# Fitting a nanobody to an archaeal HEPN domain protein

How does a binder cover a greasy surface that has charges set into it? The target, a HEPN domain-containing protein from a Candidatus Bathyarchaeota archaeon, poses this problem at a site where helices and a neighboring loop mix aromatic, aliphatic and charged side chains. Burying the nonpolar groups is generally favorable, but burying a charge without a partner is costly.

The target sequence: MDDGKVKKIVESLERASKHIIKASEKTVEDEDFHLSIWHGAAEAEYAAFLLSIYGQLHNFYPEIRHTSNKESSTDDYNGRLSEARSLLSKAIELLGSDSKSAYENVRSAIFILRNIENKFGKDRFIRFSAGKS

The starting nanobody: QVQLQESGGGLVQAGGSLRLSCAASGNISSSTLMGWYRQAPGKEREFVAGILRGYTSYADSVKGRFTISRDNAKNTVYLQMNSLKPEDTAVYYCAAKDFAENKDYWGQGTQVTVSS

Backbone model:
């Protein structure tokens, strides 16, 4: 990947991390929590899109690492958000040396964020164009 | 489960146009990257064009000639291919990559042959 492509991915991952930080400053009852999770996940998904293209990773099916705890109580969502941020930071470190591992870290962060969103309000923001599920 | 069905491939002269379609069955979330990939004989499959929500991206070799678009009502993604070159000859695959569920789906492919 050239430096311009790396820069685009980094910027998207940094925007995702900023949204996650904003979410961690809110309670789950706050509408801004759900919006911040949505934007964080969307930016991470855009980074994954770019990584899959620029890293030639379209044939790789990453194993999402299970964190030790399943979707536990609402009390632990800040721990899950911290984990997602850590994964995105690690992905940035890996972009220059191991784009496959970077991609796996981004995909894992997306899984965490969408899991939180699904539990606490995913359907409020995306369902009217898809109409179900 | 998502099933993908490509259509619109065929034989065309250099400089001509084709439009590929990818009809999706099943639920397609807003976290799903819909994309076109191609594989020429003896080569690895390569990215051609992708769309994620409103973001589009193209391989450098097709920029300005190919356009990806989406019809949500028909649950269908299109690849408009203009100014075709013999180098565009390949099997074209549609893919759906669901980042939220971590699931990837592939169509069976459609042959595009560009004669000189």
């Amino acid at each position: 990947m050239d430096d311009g492509k790396v820069k685009k991915i980094v910027e998207s991952l940094e925007r995702a991390s900023k949204h996650i930080i904003k979410a961690s400053e809110k309670t789950v009852e706050d509408e801004d929590f759900h919006l911040s999770i949505w934007h964080g996940a969307a930016e991470a998904e855009y980074a994954a899109f770019l990584l899959s293209i620029y890293g030639q990773l379209h044939n790789f099916y990453p194993e999402i690492r299970h964190t030790s705890n399943k979707e536990s109580s609402t009390d632990d969502y800040n721990g899950r958000l911290s984990e997602a941020r850590s994964l995105l930071s690690k992905a940035i470190e890996l972009l220059g040396s191991d784009s496959k591992s970077a991609y796996e870290n981004v995909r894992s962060a997306i899984f965490i964020l969408r899991n939180i969103e699904n539990k606490f309000g995913k359907d409020r923001f995306i369902r009217f164009s898809a109409g179900k599920s | 489960q998502v099933q993908l069905q490509e259509s619109g491939g065929g034989l065309v002269q250099a400089g001509g146009s084709l439009r590929l379609s990818c009809a999706a069955s099943g639920n397609i979330s807003s976290s799903t990257l819909m994309g076109w990939y191609r594989q020429a004989p003896g080569k690895e499959r390569e990215f051609v064009a992708g769309i994620l929500r409103g973001y589009t991206s193209y391989a450098d070799s097709v920029k300005g000639r190919f356009t990806i678009s989406r019809d949500n009502a028909k649950n269908t993604v299109y690849l408009q291919m203009n100014s075709l070159k013999p180098e565009d000859t390949a099997v074209y695959y549609c893919a759906a990559k669901d980042f939220a569920e971590n699931k990837d789906y592939w169509g069976q492919g459609t042959q595009v042959t560009v004669s000189s």

Numbering is sequential along each chain and follows no antibody scheme. All structures and effects here come from computation, and none from experiment.

At the outset, the nanobody's CDR1 and CDR2 face the target helix bearing Glu45 and Phe49. CDR3 reaches from there to the target's Arg107, Arg114 and loop residue Tyr61, while the framework meets the target's Ile53 and His58. Every mutation is in the nanobody. Each variant is built on and compared with the incumbent, the best design so far, and its mutations are carried forward only if it wins.

## L52E/F99V

In our computational screen, L52E/F99V is predicted to weaken binding greatly. In the incumbent, CDR2's Leu52 rests against the target's Glu45 and Phe49, while CDR3's Phe99 nestles among the target's Glu45, Ala48, Phe49, Arg107 and Ile110. The variant yields no reliable complex. Glutamate would bring a negative charge near Glu45, and valine would fill much less space than the ring, so either could be responsible.

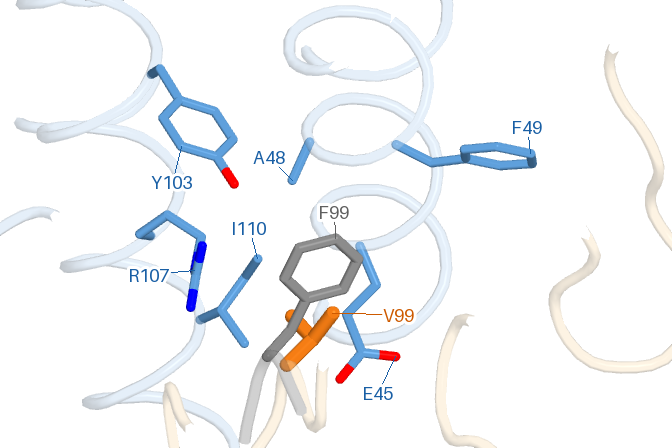
F99V laid onto the earlier pose near target Glu45, Phe49 and Ile110, with the old side chain gray, the new one orange and target residues blue. Here and below, any dashes link polar atoms that lie close in one sampled model; only those that persist from model to model count as bonds in the text.

## D104S

For D104S, the predicted effect on binding is unfavorable. Asp104 in CDR3 forms a salt bridge with the target's Arg107 and leans on its Tyr61, whereas serine holds no lasting contact. The nanobody shifts, gaining some contacts but losing hydrogen bonds to the target's Glu45, Ala42 and His58. The aspartate seems to help anchor the whole pose.

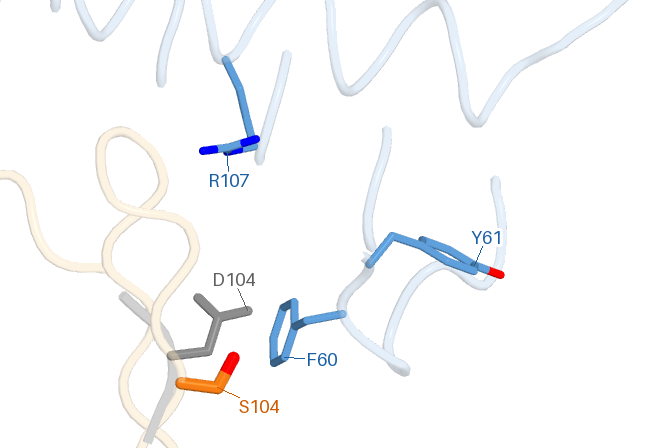
D104S beside target Phe60, Tyr61 and Arg107.

## Y55F/D98G

The thing to know about Y55F/D98G is that it is expected to weaken the interaction severely. Tyr55 in CDR2 lies against the target's Tyr46, and Asp98 in CDR3 only grazes the target's Arg107. The variant cannot be placed with confidence. The lost hydroxyl might matter, or glycine might loosen CDR3, but the pair does not separate these possibilities.

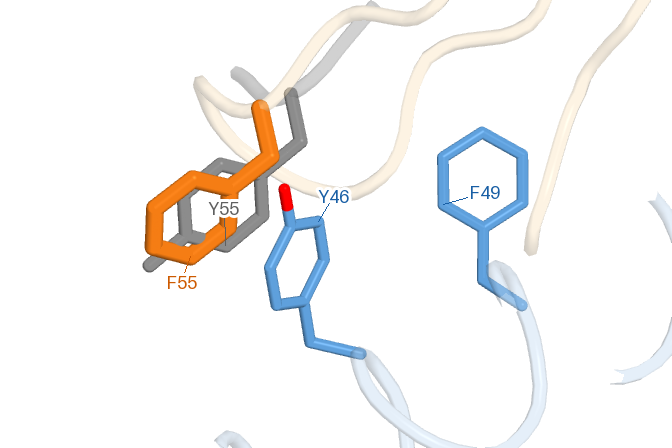
Y55F beside target Tyr46 and Phe49.

## G50Y

Our screen predicts much weaker binding for G50Y. Gly50 in CDR2 just brushes the target's Phe49, and with tyrosine there no dependable pose emerges. Since this is the only mutation, the likely reading is that a large ring has no room where glycine allows a close approach.

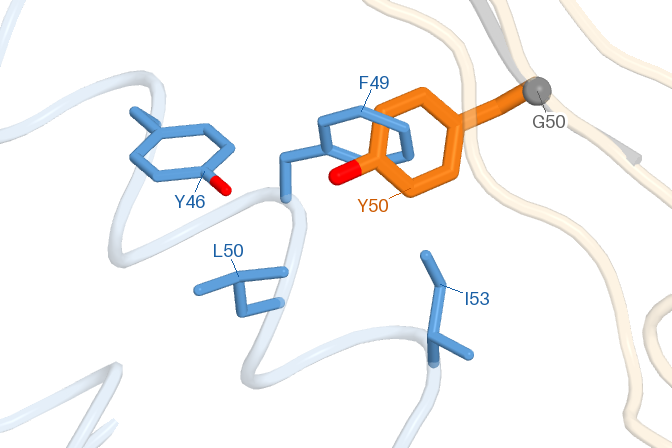
G50Y laid onto the earlier pose near target Tyr46, Phe49, Leu50 and Ile53.

## K97I/K103I

K97I/K103I comes out favorable in the prediction and becomes the incumbent. Both positions are in CDR3. Lys97 touches the target's His58 and hydrogen-bonds to its backbone, while Ile97 merely skims the target's Tyr103 and Arg107. The nanobody's residue 103 stays in light contact with target Tyr61 and Arg107.

The contacts do not explain the gain, since a hydrogen bond is lost. Removing positive charge near Arg107 may help, as may isoleucine's preference for an extended backbone.

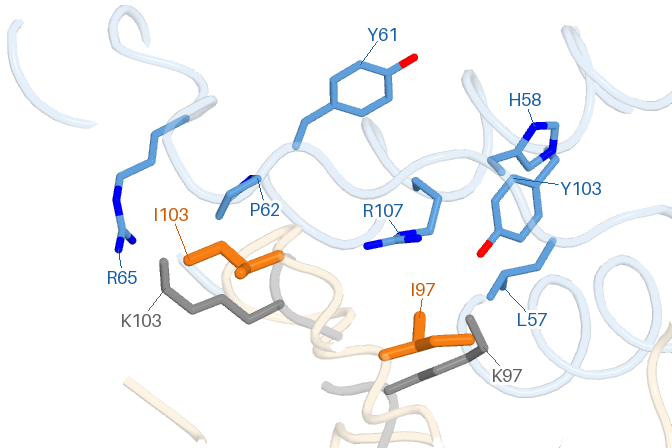
K97I/K103I near target His58, Tyr61, Tyr103 and Arg107.

## S31G/T56E

S31G/T56E is expected to weaken the interaction. Ser31 in CDR1 hydrogen-bonds to the target's Glu45 and Arg114, while glycine keeps only a faint contact with Glu45. In CDR2, glutamate loses Thr56's slight touch on the target's Phe49. The missing serine hydroxyl, which can both donate and accept hydrogen bonds, is a plausible cause, though it is not tested alone.

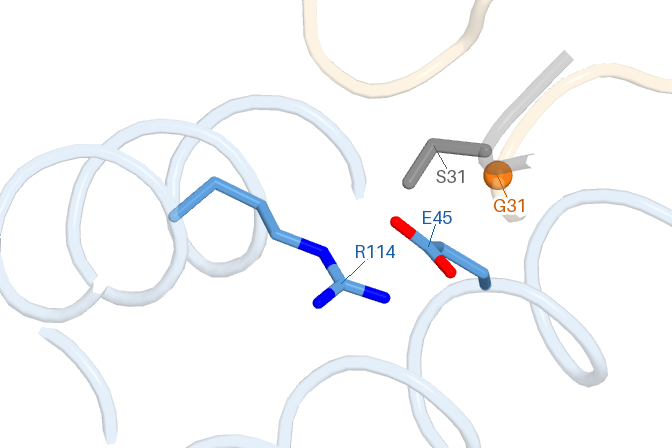
S31G beside target Glu45 and Arg114.

## L33I/R53D

In the screen, L33I/R53D is predicted to reduce binding sharply. Isoleucine preserves the contact between CDR1's Leu33 and the target's Phe49. Arg53 in CDR2 has more to lose: it forms a salt bridge with the target's Glu45, lies against Ala42 and hydrogen-bonds to that residue's backbone, despite the like charge of target Arg114 nearby. Aspartate keeps none of this, and the pose moves. Charge reversal beside Glu45 is the likelier culprit.

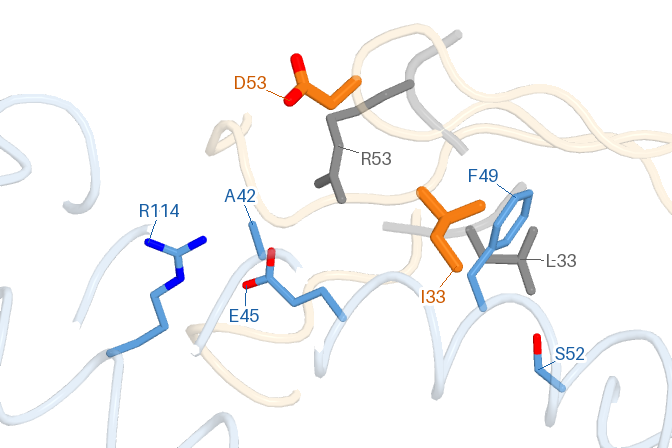
L33I/R53D near target Ala42, Glu45, Phe49 and Arg114.

## R53V/E101L

The computed verdict on R53V/E101L is strongly unfavorable. Valine trades Arg53's polar bonds for contact with the target's Trp38, and leucine in CDR3 loses Glu101's glancing contact with the target's Phe111. The pose shifts, bringing framework Phe47 onto the target's Phe49. Nonpolar contact appears to be a poor replacement for the arginine's bonds, although E101L may contribute.

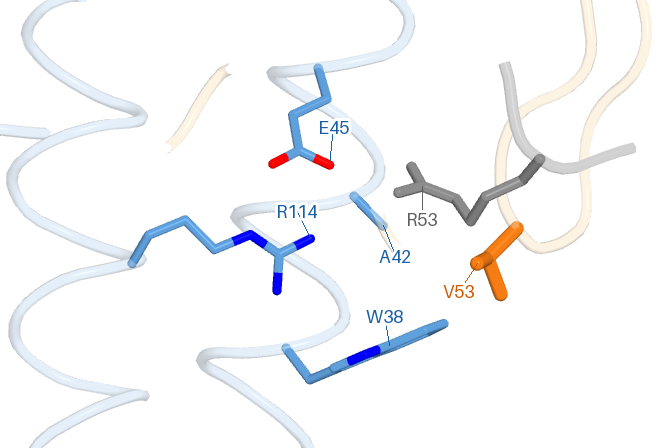
R53V near target Trp38, Ala42, Glu45 and Arg114.

## L52M/F99I

What matters about L52M/F99I is a large predicted loss of binding. No trustworthy complex forms to compare with the incumbent, where Leu52 covers target Glu45 and Phe49, and Phe99 meets target Glu45, Ala48, Arg107 and Ile110. Both replacements are hydrophobic, which suggests that shape matters too. Methionine is more flexible than leucine, and branched isoleucine cannot mimic a flat ring.

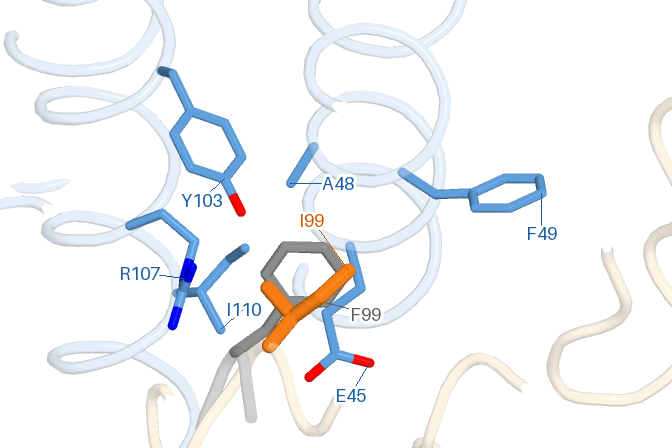
F99I near target Glu45, Ala48, Phe49, Arg107 and Ile110.

## S31N/F99I

Our screen predicts that S31N/F99I weakens binding drastically. Again the pose is uncertain. Asparagine may be too long to reproduce Ser31's hydrogen bonds to target Glu45 and Arg114, but suspicion falls on F99I, which this variant shares with the previous one.

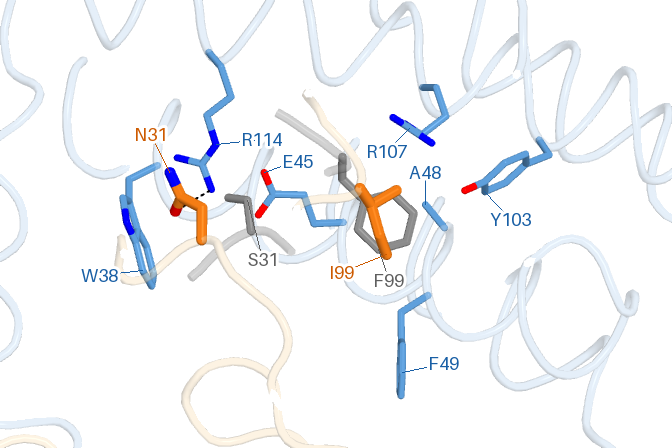
S31N/F99I near target Glu45, Phe49, Arg107 and Arg114.

## G54D

G54D is favorable for predicted binding and joins the incumbent. Neither glycine nor aspartate at this CDR2 position makes a persistent target contact, so the contacts offer no explanation. Aspartate might steady the loop next to the nanobody's Arg53 or act through longer-range electrostatics.

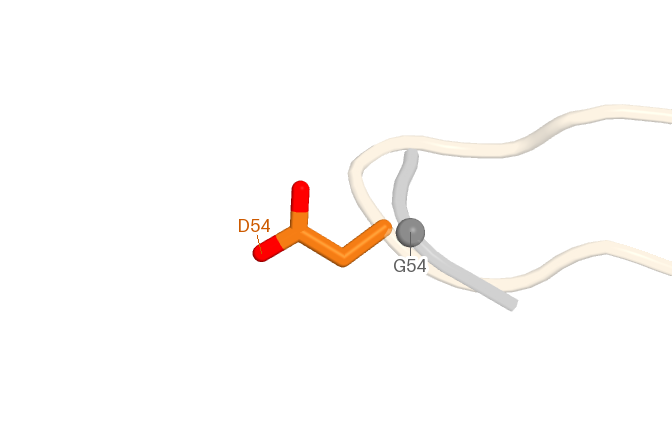
G54D, with no target residue close enough to be drawn.

## R53H/F99W

The point about R53H/F99W is that it is modelled to weaken the interaction substantially. Histidine hydrogen-bonds to the target's Glu45 but loses Arg53's salt bridge and its hold on target Ala42. Tryptophan retains Phe99's partners and adds the target's Phe49 and Tyr103, and framework Phe47 also reaches Phe49. Broader contact is no guarantee of a better design: the arginine's loss may outweigh it, or the larger ring may itself fit poorly.

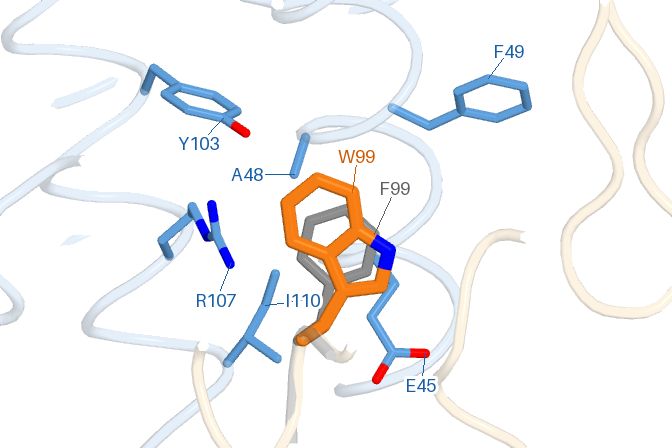
F99W among target Glu45, Ala48, Phe49, Tyr103, Arg107 and Ile110.

## A100E/N102E

In our screen, A100E/N102E is predicted to weaken binding considerably. Glu100 keeps alanine's contact with the target's Arg114 and adds a salt bridge, but also approaches the target's Glu117. Glu102 loses Asn102's hydrogen bond to target Arg107 and its contact with target Ile64. Repulsion and lost contacts at these CDR3 positions probably cost more than the new ion pair returns.

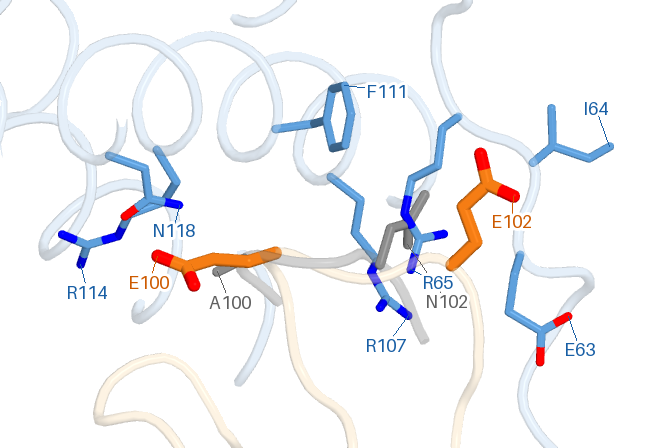
A100E/N102E near target Ile64, Arg107, Phe111 and Arg114.

## F99L

For F99L, the prediction is unfavorable. Leucine still touches the target's Glu45 and Arg107 but no longer reaches Ala48 or Ile110, and a gained contact between the nanobody's Asp104 and target Tyr61 does not compensate. This mutation isolates position 99 and suggests that the phenylalanine ring fills space that smaller aliphatic side chains leave empty.

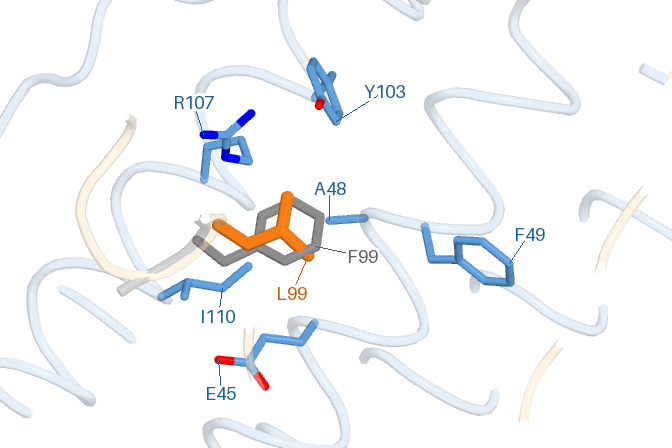
F99L among target Glu45, Ala48, Arg107 and Ile110.

## L33A/E101R

The thing to know about L33A/E101R is that it is predicted to strengthen the interaction, making it the new incumbent. Alanine still meets the target's Phe49. Arginine, like Glu101, only brushes the target's Phe111, and it loses a faint contact with target Asn118. Elsewhere, the nanobody's Asp104 gains contact with target Tyr61, and its Tyr55 comes off target Phe49. A smaller residue 33 may ease crowding, but the contacts give no clear cause, and neither mutation can claim the credit alone.

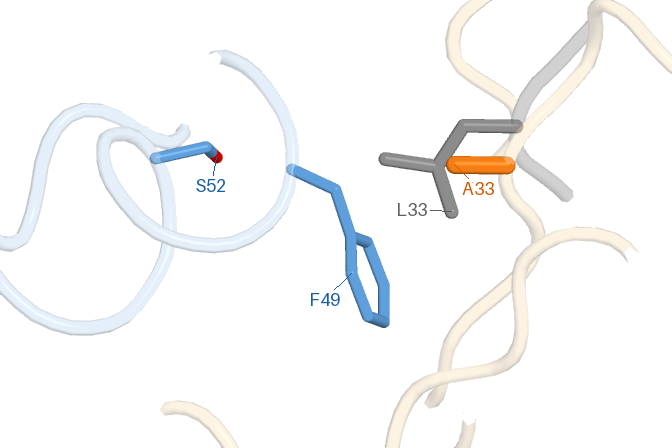
L33A beside target Phe49 and Ser52.

## G50A/D98F

The screen predicts a steep drop in binding for G50A/D98F. Alanine presses on the target's Phe49, which Gly50 hardly reaches, and the backbone of Phe98 hydrogen-bonds to target Arg107, which Asp98 only grazes. However, hydrogen bonds disappear between the nanobody's Asn102 and Arg107, and between framework Trp106 and target Tyr61. Crowding at position 50 would agree with G50Y, and a disturbed CDR3 is also plausible.

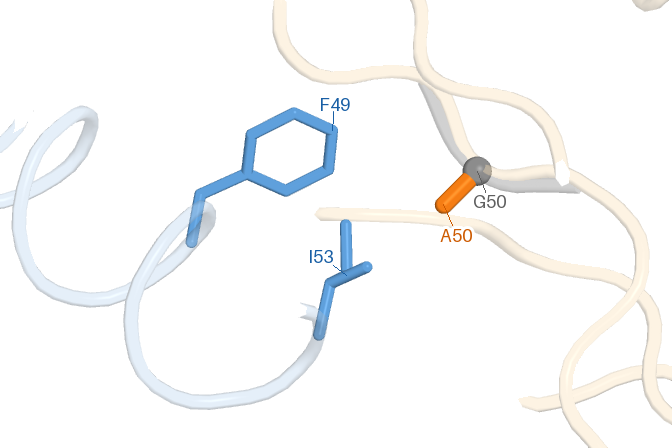
G50A beside target Phe49 and Ile53.

## S31P/F99I

S31P/F99I is computed to be highly unfavorable, and no convincing pose is found. Proline lacks the hydroxyl that Ser31 offers target Glu45 and Arg114, and it constrains the CDR1 backbone. Isoleucine again removes the Phe99 ring. Every variant containing F99I fares this badly, which implicates that mutation without clearing its partners.

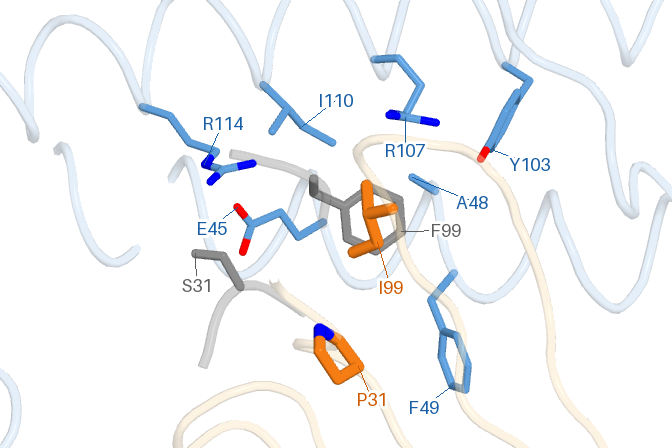
S31P/F99I near target Glu45, Phe49, Ile110 and Arg114.

## D54G/D104Y

D54G/D104Y is expected to weaken the interaction. Position 54 remains out of steady contact. Tyr104 still lies against the target's Tyr61 but replaces the salt bridge to target Arg107 with a hydrogen bond. The nanobody's Phe99 loses target Ile110, and its Trp106 loses the hydrogen bond to Tyr61. The missing charge at 104 would fit the D104S result, but D54G also undoes an earlier gain.

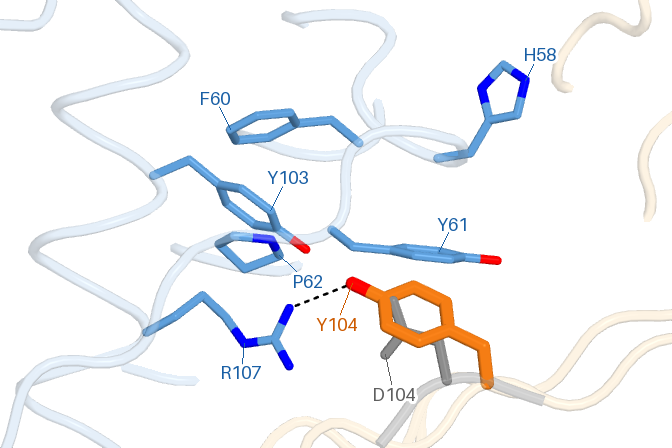
D54G/D104Y, showing Tyr104 near target His58, Tyr61 and Arg107.

## The final design

The best design carries L33A/G54D/K97I/E101R/K103I. It has a confidently modelled interface and is predicted to bind far better than the starting nanobody.

Its sequence: QVQLQESGGGLVQAGGSLRLSCAASGNISSSTAMGWYRQAPGKEREFVAGILRDYTSYADSVKGRFTISRDNAKNTVYLQMNSLKPEDTAVYYCAAIDFARNIDYWGQGTQVTVSS

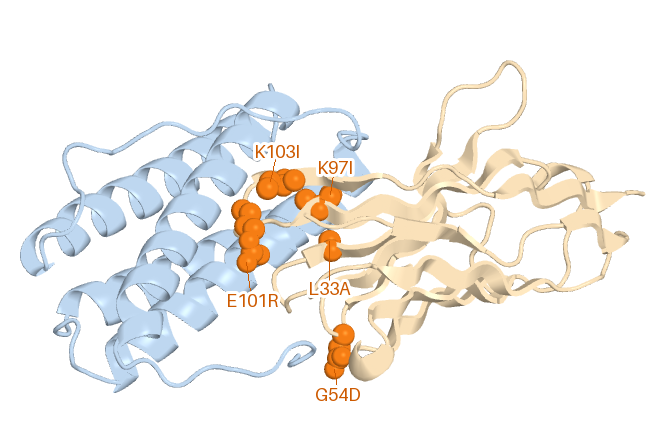
The final complex, with the target pale blue, the nanobody pale orange and side chains that differ from the start as orange spheres.

## What this target wants from a binder

The predictions favor a phenylalanine at nanobody position 99, seated among the target's Glu45, Ala48, Arg107 and Ile110, with polar partners for the surrounding charges. The nanobody's Arg53 pairs with target Glu45, its Ser31 bridges Glu45 and Arg114, and its Asp104 and Asn102 engage Arg107. The evidence is most direct for Phe99 and Asp104, which are each mutated alone.

Around the target's Phe49, the favored design keeps glycine at nanobody position 50, alanine at 33 and leucine at 52. The nanobody's Tyr55 covers target Tyr46, while framework Phe47 meets target Ile53, and framework Tyr37 and Trp106 meet target His58.

The predictions argue against smaller aliphatic residues at 99, bulk at 50 and loss of the acid at 104. Less directly, they argue against replacing Arg53, Ser31 or Asp98, or placing glutamates at 100 and 102 together. The gains come from Asp54, the Ile97/Ile103 pair and the Ala33/Arg101 pair, none of which adds a strong contact of its own. The computed preference is therefore to preserve the central ring and its polar neighbors while adjusting the residues around them.